Changes to a minibinder against a DUF3800 domain protein

The target was a DUF3800 domain-containing protein from Saccharopolyspora. Its binding site spanned several strands, the adjoining loops and helical segments rich in charged residues.

Target sequence: MFVHAYVDESYDLTIGVYILTASIVDLDDAEEIRCALRELHTGNGKLHWHKSNPEHRRRFSKCLSTLPVRHLIVIGRGRLMSSERARRKCMEALLPSLEDMGVNIVMFEARQRVNDRHDINMVDACRRRKLISRLSVIFAPRDHELLLWLPDVACGTVLAAERGEASYLEQLGDSTQLAGIEIR

Starting binder, 69 residues: MDKERILKELDRIFEDFLEFMDRNKSKSLEEFKNFLKSITEAFRDVYGYTEEAEKIFDKHLKKFEKLFK

Predicted complex (target, then binder):
Amino acid sequence: MFVHAYVDESYDLTIGVYILTASIVDLDDAEEIRCALRELHTGNGKLHWHKSNPEHRRRFSKCLSTLPVRHLIVIGRGRLMSSERARRKCMEALLPSLEDMGVNIVMFEARQRVNDRHDINMVDACRRRKLISRLSVIFAPRDHELLLWLPDVACGTVLAAERGEASYLEQLGDSTQLAGIEIR
Amino acid sequence: MDKERILKELDRIFEDFLEFMDRNKSKSLEEFKNFLKSITEAFRDVYGYTEEAEKIFDKHLKKFEKLFK
Repeated sequence: MFVHAYVDESYDLTIGVYILTASIVDLDDAEEIRCALRELHTGNGKLHWHKSNPEHRRRFSKCLSTLPVRHLIVIGRGRLMSSERARRKCMEALLPSLEDMGVNIVMFEARQRVNDRHDINMVDACRRRKLISRLSVIFAPRDHELLLWLPDVACGTVLAAERGEASYLEQLGDSTQLAGIEIR
Repeated sequence: MDKERILKELDRIFEDFLEFMDRNKSKSLEEFKNFLKSITEAFRDVYGYTEEAEKIFDKHLKKFEKLFK
């Protein structure tokens, strides 16, 4: 079995929430998913949850709900937390779970160079602590891999739910698995 | 399991990236090489298709050079 994951973040520190989402794809399904995303992308210009109006968001969440994709979502909660500390804690929860689910390669959306160095260090720490062993981790700019759109939408639905609009997340139904952690 | 599927997925990732760079008129050979190298290394480390993955890498490097000089 060849399973890859694609990861994105979303957060609103004014309400104390940090979200890290992995969209999990079996390679047997990858072409079907890519085809669906290409059609959606062509009709909507650039696919970005943050910049989309409610009608587009409903279309995006509906599309995602029809795809053979699972989403593992880690929600970190805490007052006055920094996004980097929250990301580290969420990553420490996310990566072992992905490996336990049989994920071989996980791709994160690349950030600025300083932040990418922090991400590499976080992964190395997980390996030193033996939280992961065989999982390969890659960083890529959002626009370099179409499948990175999957967690962009999934993360967006979760953040919307944390802000009081749960209908997008509800559309995803059983494809989502949520885990909460406290950030102190 | 299916060697051919794994290599096809690798090839698809590189084709999508090359299309992105062409569409956005990005001409950074260094950025292109770094992405292709990191993906190739991950597939090699996980799936073990060293020679075949290197051929796919070289193919797309040549495509990049043809498109962007």

All structures were computed, and each reported shift in binding reflects how a predictive model rated the variant's interface, not a measurement.

The binder met the target with two helices. The first lay against target L27, D28, E31, R34 and R38, the second crossed the strand residues H4, I105 and I138, and both reached target H144. Each round altered the running best, initially the starting design.

Round 1 made F43→T and Y47→Q in the second helix. Binder F43 had rested on target H4 and I105, while Y47 lay against target F2 and N104 and hydrogen-bonded to H4 and N104. Versus the running best, the variant was predicted to be the weaker binder. It could not be placed reliably on the target. Losing two aromatic rings may have left the strands poorly covered, although neither change was isolated.

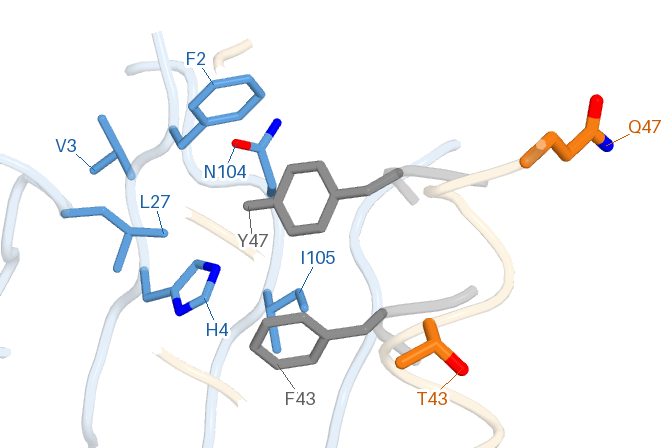
F43→T and Y47→Q overlaid on the earlier pose near target F2, H4, N104 and I105, with old side chains gray, new ones orange and target residues blue. Only one of the repeated predictions is pictured each time, with dashes for its possible hydrogen bonds; some don't hold up in repeat predictions, and the text doesn't count them.

Round 2 paired I39→D with Y47→F. Binder I39 had only grazed target M107 and I138, and Y47 had its two hydrogen bonds. Predicted affinity went down, again without a dependable pose. Phenylalanine lacks the hydroxyl for those bonds, and aspartate brings charge to a nonpolar patch, so either could have been responsible.

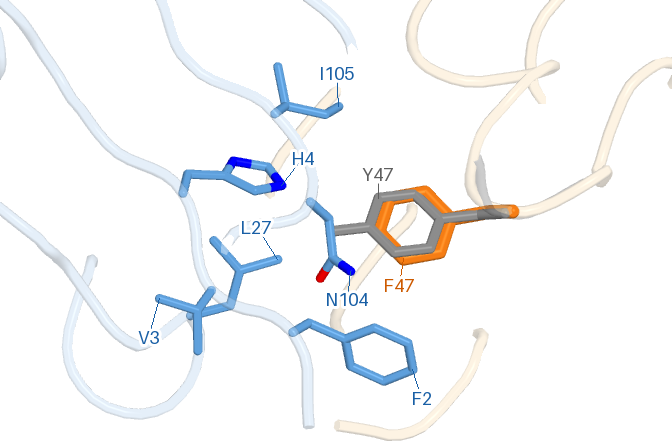
Y47→F overlaid on the earlier pose beside target F2, H4 and N104.

Round 3 introduced F20→L and E31→V. Binder F20 had leaned on target D143, and binder E31 had touched and hydrogen-bonded to target H144. With both in place, the binder was predicted to underperform the running best. Its position was uncertain, but a weakened hold on the D143–H144 segment is a plausible cause.

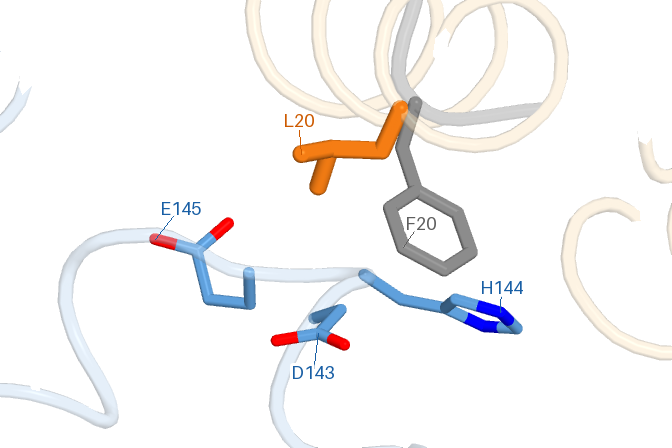
F20→L overlaid on the earlier pose near target D143, H144 and E145.

Round 4 combined D2→E, at a binder residue that just brushed target F2, with Y47→V, at the tyrosine bonded to target H4 and N104. In simulations of the complex, the variant was predicted to bind less favorably than the running best. No trustworthy arrangement emerged, and the shortened side chain at 47 seemed the likelier cause.

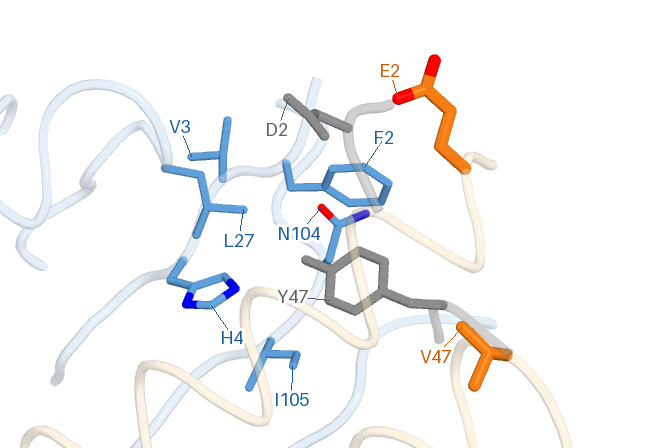
D2→E and Y47→V near target F2, H4 and N104.

Round 5 made V46→F alone, where the binder's valine sat against target N104 and I105. Compared with the running best, this was expected to be the weaker binder. The model found no convincing pose, perhaps because a ring could not fit a space suited to valine.

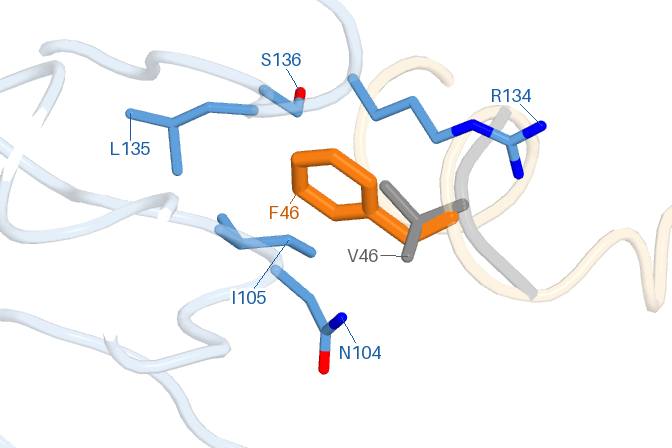
V46→F overlaid on the earlier pose near target N104, I105 and R134.

Round 6 tested Y47→V by itself, replacing the side chain that contacted target F2, H4 and N104. Predicted affinity fell, and the binder's placement was unresolved. This change therefore sufficed for a loss, presumably because valine offers neither the tyrosine's reach nor its hydrogen bonds.

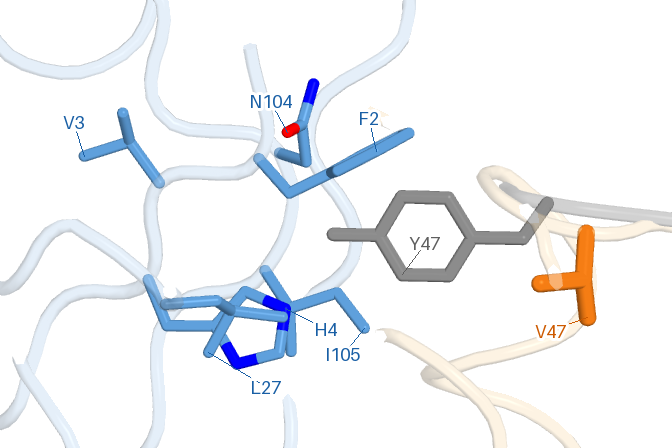
Y47→V overlaid on the earlier pose beside target F2, H4 and N104.

Round 7 made R12→L in the first helix. The binder's arginine had formed a salt bridge with target E31 and touched R34, close to the like-charged R38. With leucine in place, the binder outperformed the running best in the prediction, and the change was kept. L12 lay against target E31 and R34, binder K8 took up a salt bridge with target E31, and binder R5 settled against D28. Removing a positive charge near two target arginines probably eased repulsion.

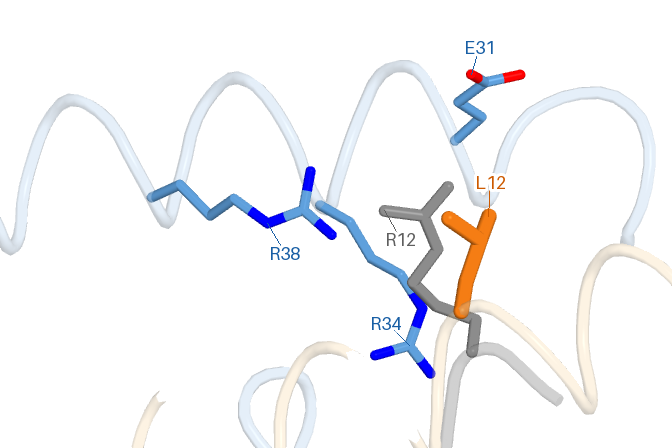
R12→L among target E31, R34 and R38.

Round 8 made F17→K, where the binder's ring had rested on target H144. In simulations, the variant was predicted to bind about as favorably as the running best, which was retained. Lysine kept that contact and added a hydrogen bond to H144, while binder I39 lost touch with target I138. A ring was apparently not required here.

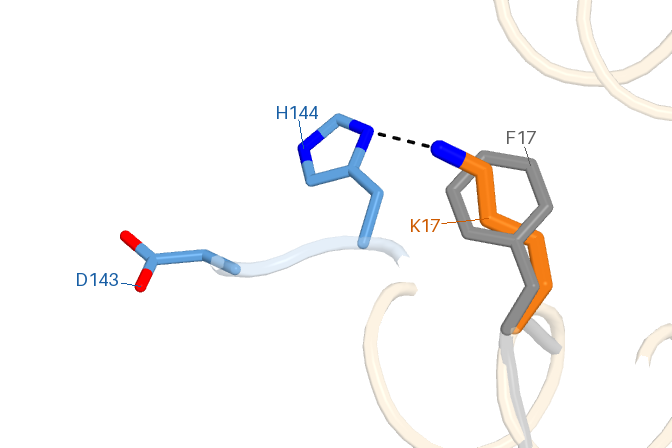
F17→K beside target D143 and H144.

Round 9 joined E9→D with A42→R. Binder E9 had touched target L27 and formed a salt bridge with R34, and A42 had sat against target I138. The variant was modelled as a far weaker binder than the running best, and had no reliable pose. Aspartate may have been too short for the bridge, or arginine too large and charged for the strand surface.

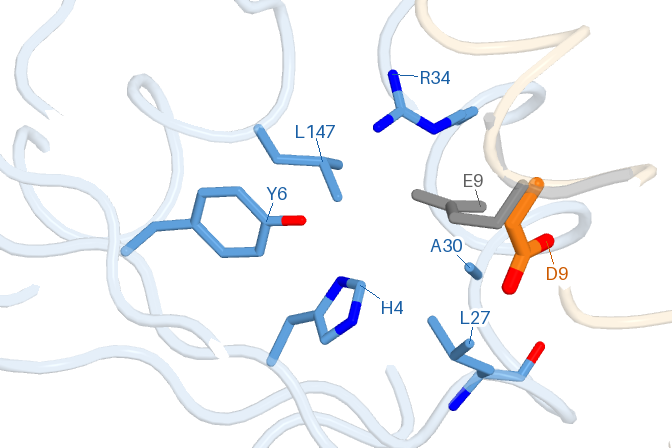
E9→D overlaid on the earlier pose near target L27, A30 and R34.

Round 10 made F17→T and I39→V, at binder residues contacting target H144 and I138, respectively. Predicted affinity rose sharply, and both changes were carried forward. T17 touched H144 and hydrogen-bonded to its backbone, while V39 only skimmed target M107 and I138. Binder M21, F35 and A42 gained contacts with target H144, M107 and I105, respectively, although binder E31 lost H144. The smaller side chains may have let the helices seat more closely, but their shares could not be separated.

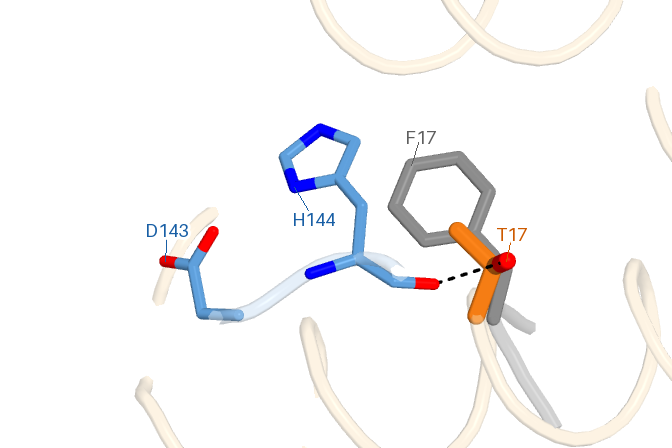
F17→T next to target D143 and H144.

Round 11 introduced I6→V and Y47→S. Both original binder residues had touched target F2, and the tyrosine still bonded to H4 and N104. With these changes, the binder was predicted to underperform the running best by a wide margin. No pose was credible. Serine has a hydroxyl but probably cannot carry it far enough, and trimming I6 may have added to the loss.

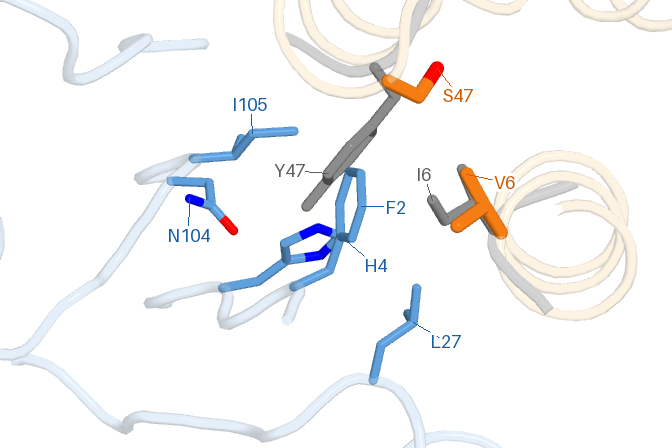
I6→V and Y47→S near target F2, H4 and N104.

Round 12 made T17→S and F20→Y. Binder T17 had bonded to the backbone of target H144, and F20 by then touched target H41, D143, E145 and L146. In simulations, the variant was predicted to bind more favorably, and it became the running best. S17 touched and hydrogen-bonded to H144, and Y20 rested on H41 and D143. Binder F32 and F35 gained contacts with target H144 and E145, respectively. A smaller residue at 17, a more polar ring at 20, or both may have suited this polar segment.

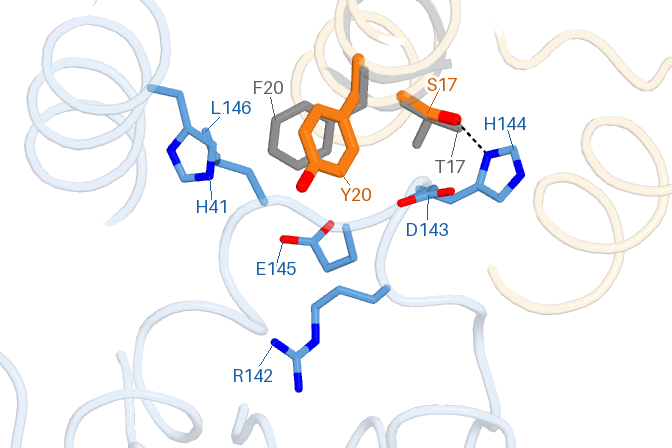
T17→S and F20→Y near target H41, D143, H144 and E145.

Round 13 made S17→Y, replacing the binder serine bonded to target H144. Versus the running best, the variant was expected to be the weaker binder. Tyrosine touched target P141 and H144 without that bond. Binder D16 and V39 gained contacts, but M21 lost target H144, and Y20 and R23 lost target H41. The ring's bulk probably displaced its neighbors.

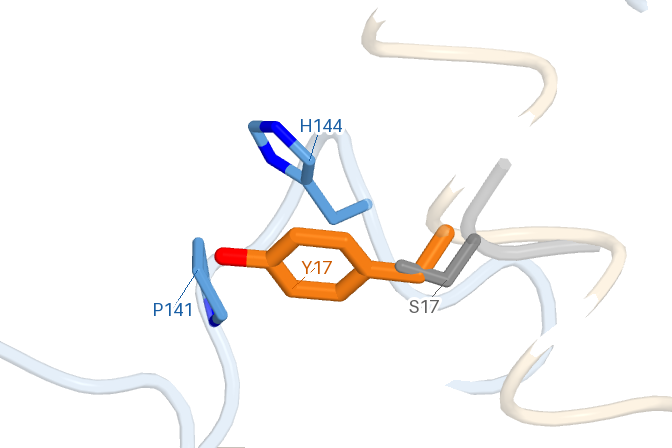
S17→Y against target P141 and H144.

Round 14 made M21→K, where the binder's methionine lay against target H144. Predicted affinity dropped steeply. Lysine still touched H144, while binder R23 lost target H41 and V39 gained I138. These small shifts do not explain the drop, though partly burying a charge could.

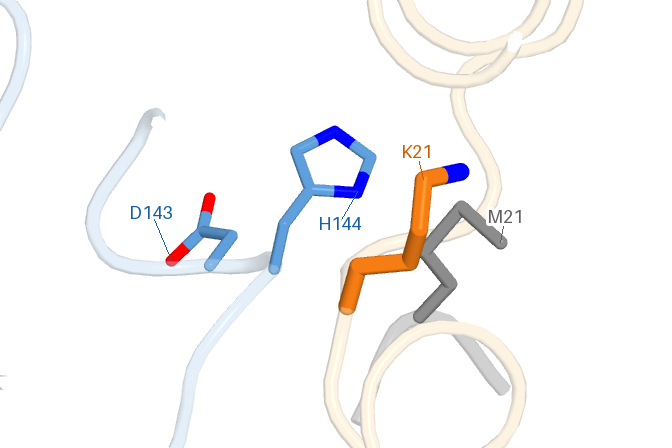
M21→K beside target D143 and H144.

Round 15 combined R5→K, D16→G and D22→V. Binder R5 had formed a salt bridge with target D28, D16 had bridged to target R34 and R38, and D22 had no lasting target contact. With all three in place, the binder was predicted to outperform the running best, and they were kept. K5 preserved the D28 bridge and also reached target L27, G16 barely met target H144, and V22 stayed clear. Binder Y20 and R23 lost target H41, and F32 lost H144. With two bridges gone, the contacts give no clear reason for the gain.

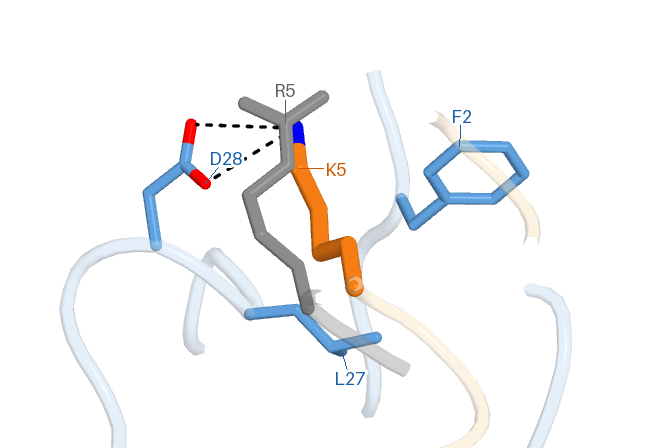
R5→K near target F2, L27 and D28.

Round 16 made S17→Q and E19→S. Binder S17 had hydrogen-bonded to target H144, and E19 had formed a salt bridge with target R38. In simulations, the variant was predicted to bind far less favorably than the running best. Q17 only brushed target P141 and H144, and S19 made no stable contact. Despite some new contacts nearby, binder M21 lost H144 and binder E31 lost its bond to it. Crowding at 17, the missing bridge, or both may have been responsible.

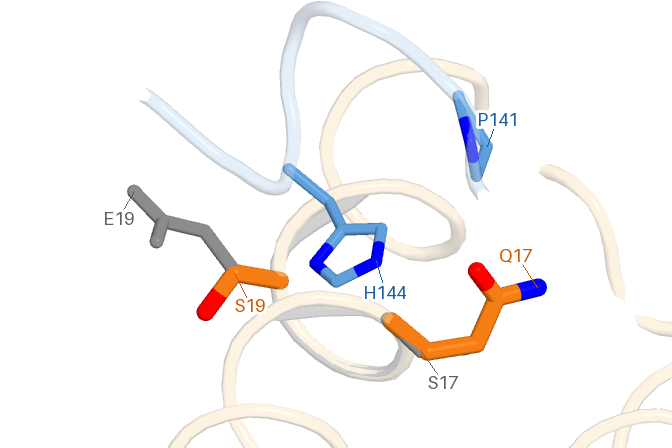
S17→Q and E19→S near target P141 and H144, with the old binder overlaid on the new pose.

The best design overall came from round 15, carrying R5→K, R12→L, D16→G, F17→S, F20→Y, D22→V and I39→V. Its interface was modelled with confidence, and it was predicted to bind far better than the start.

Final sequence: MDKEKILKELDLIFEGSLEYMVRNKSKSLEEFKNFLKSVTEAFRDVYGYTEEAEKIFDKHLKKFEKLFK

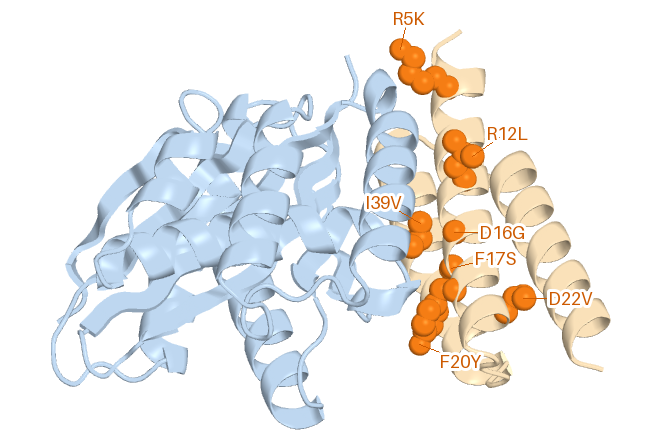
The final complex, with the target pale blue, the binder pale orange and side chains differing from the start shown as orange spheres.

Over the target's strands, the predictions favored tyrosine at binder position 47, against target F2 and bonded to H4 and N104; every variant lacking it fared worse. They also favored compact valine at 46 over phenylalanine. The best design covered this surface further with F35, V39, A42 and F43, and paired changes putting charge at 39 or 42 were disfavored.

Around target D143 and H144, the predictions favored a small hydroxyl-bearing residue at binder position 17, an aromatic ring at 20 and methionine at 21, with binder E31 adding a hydrogen bond. Tyrosine at 17 and lysine at 21 were changes to avoid. Along the target's charged helix, they favored leucine over arginine at binder position 12, and a design with K5, E9 and E19 bridging to target D28, R34 and R38, respectively. Not every salt bridge was needed, since those of binder R12 and D16 were given up as predicted binding improved.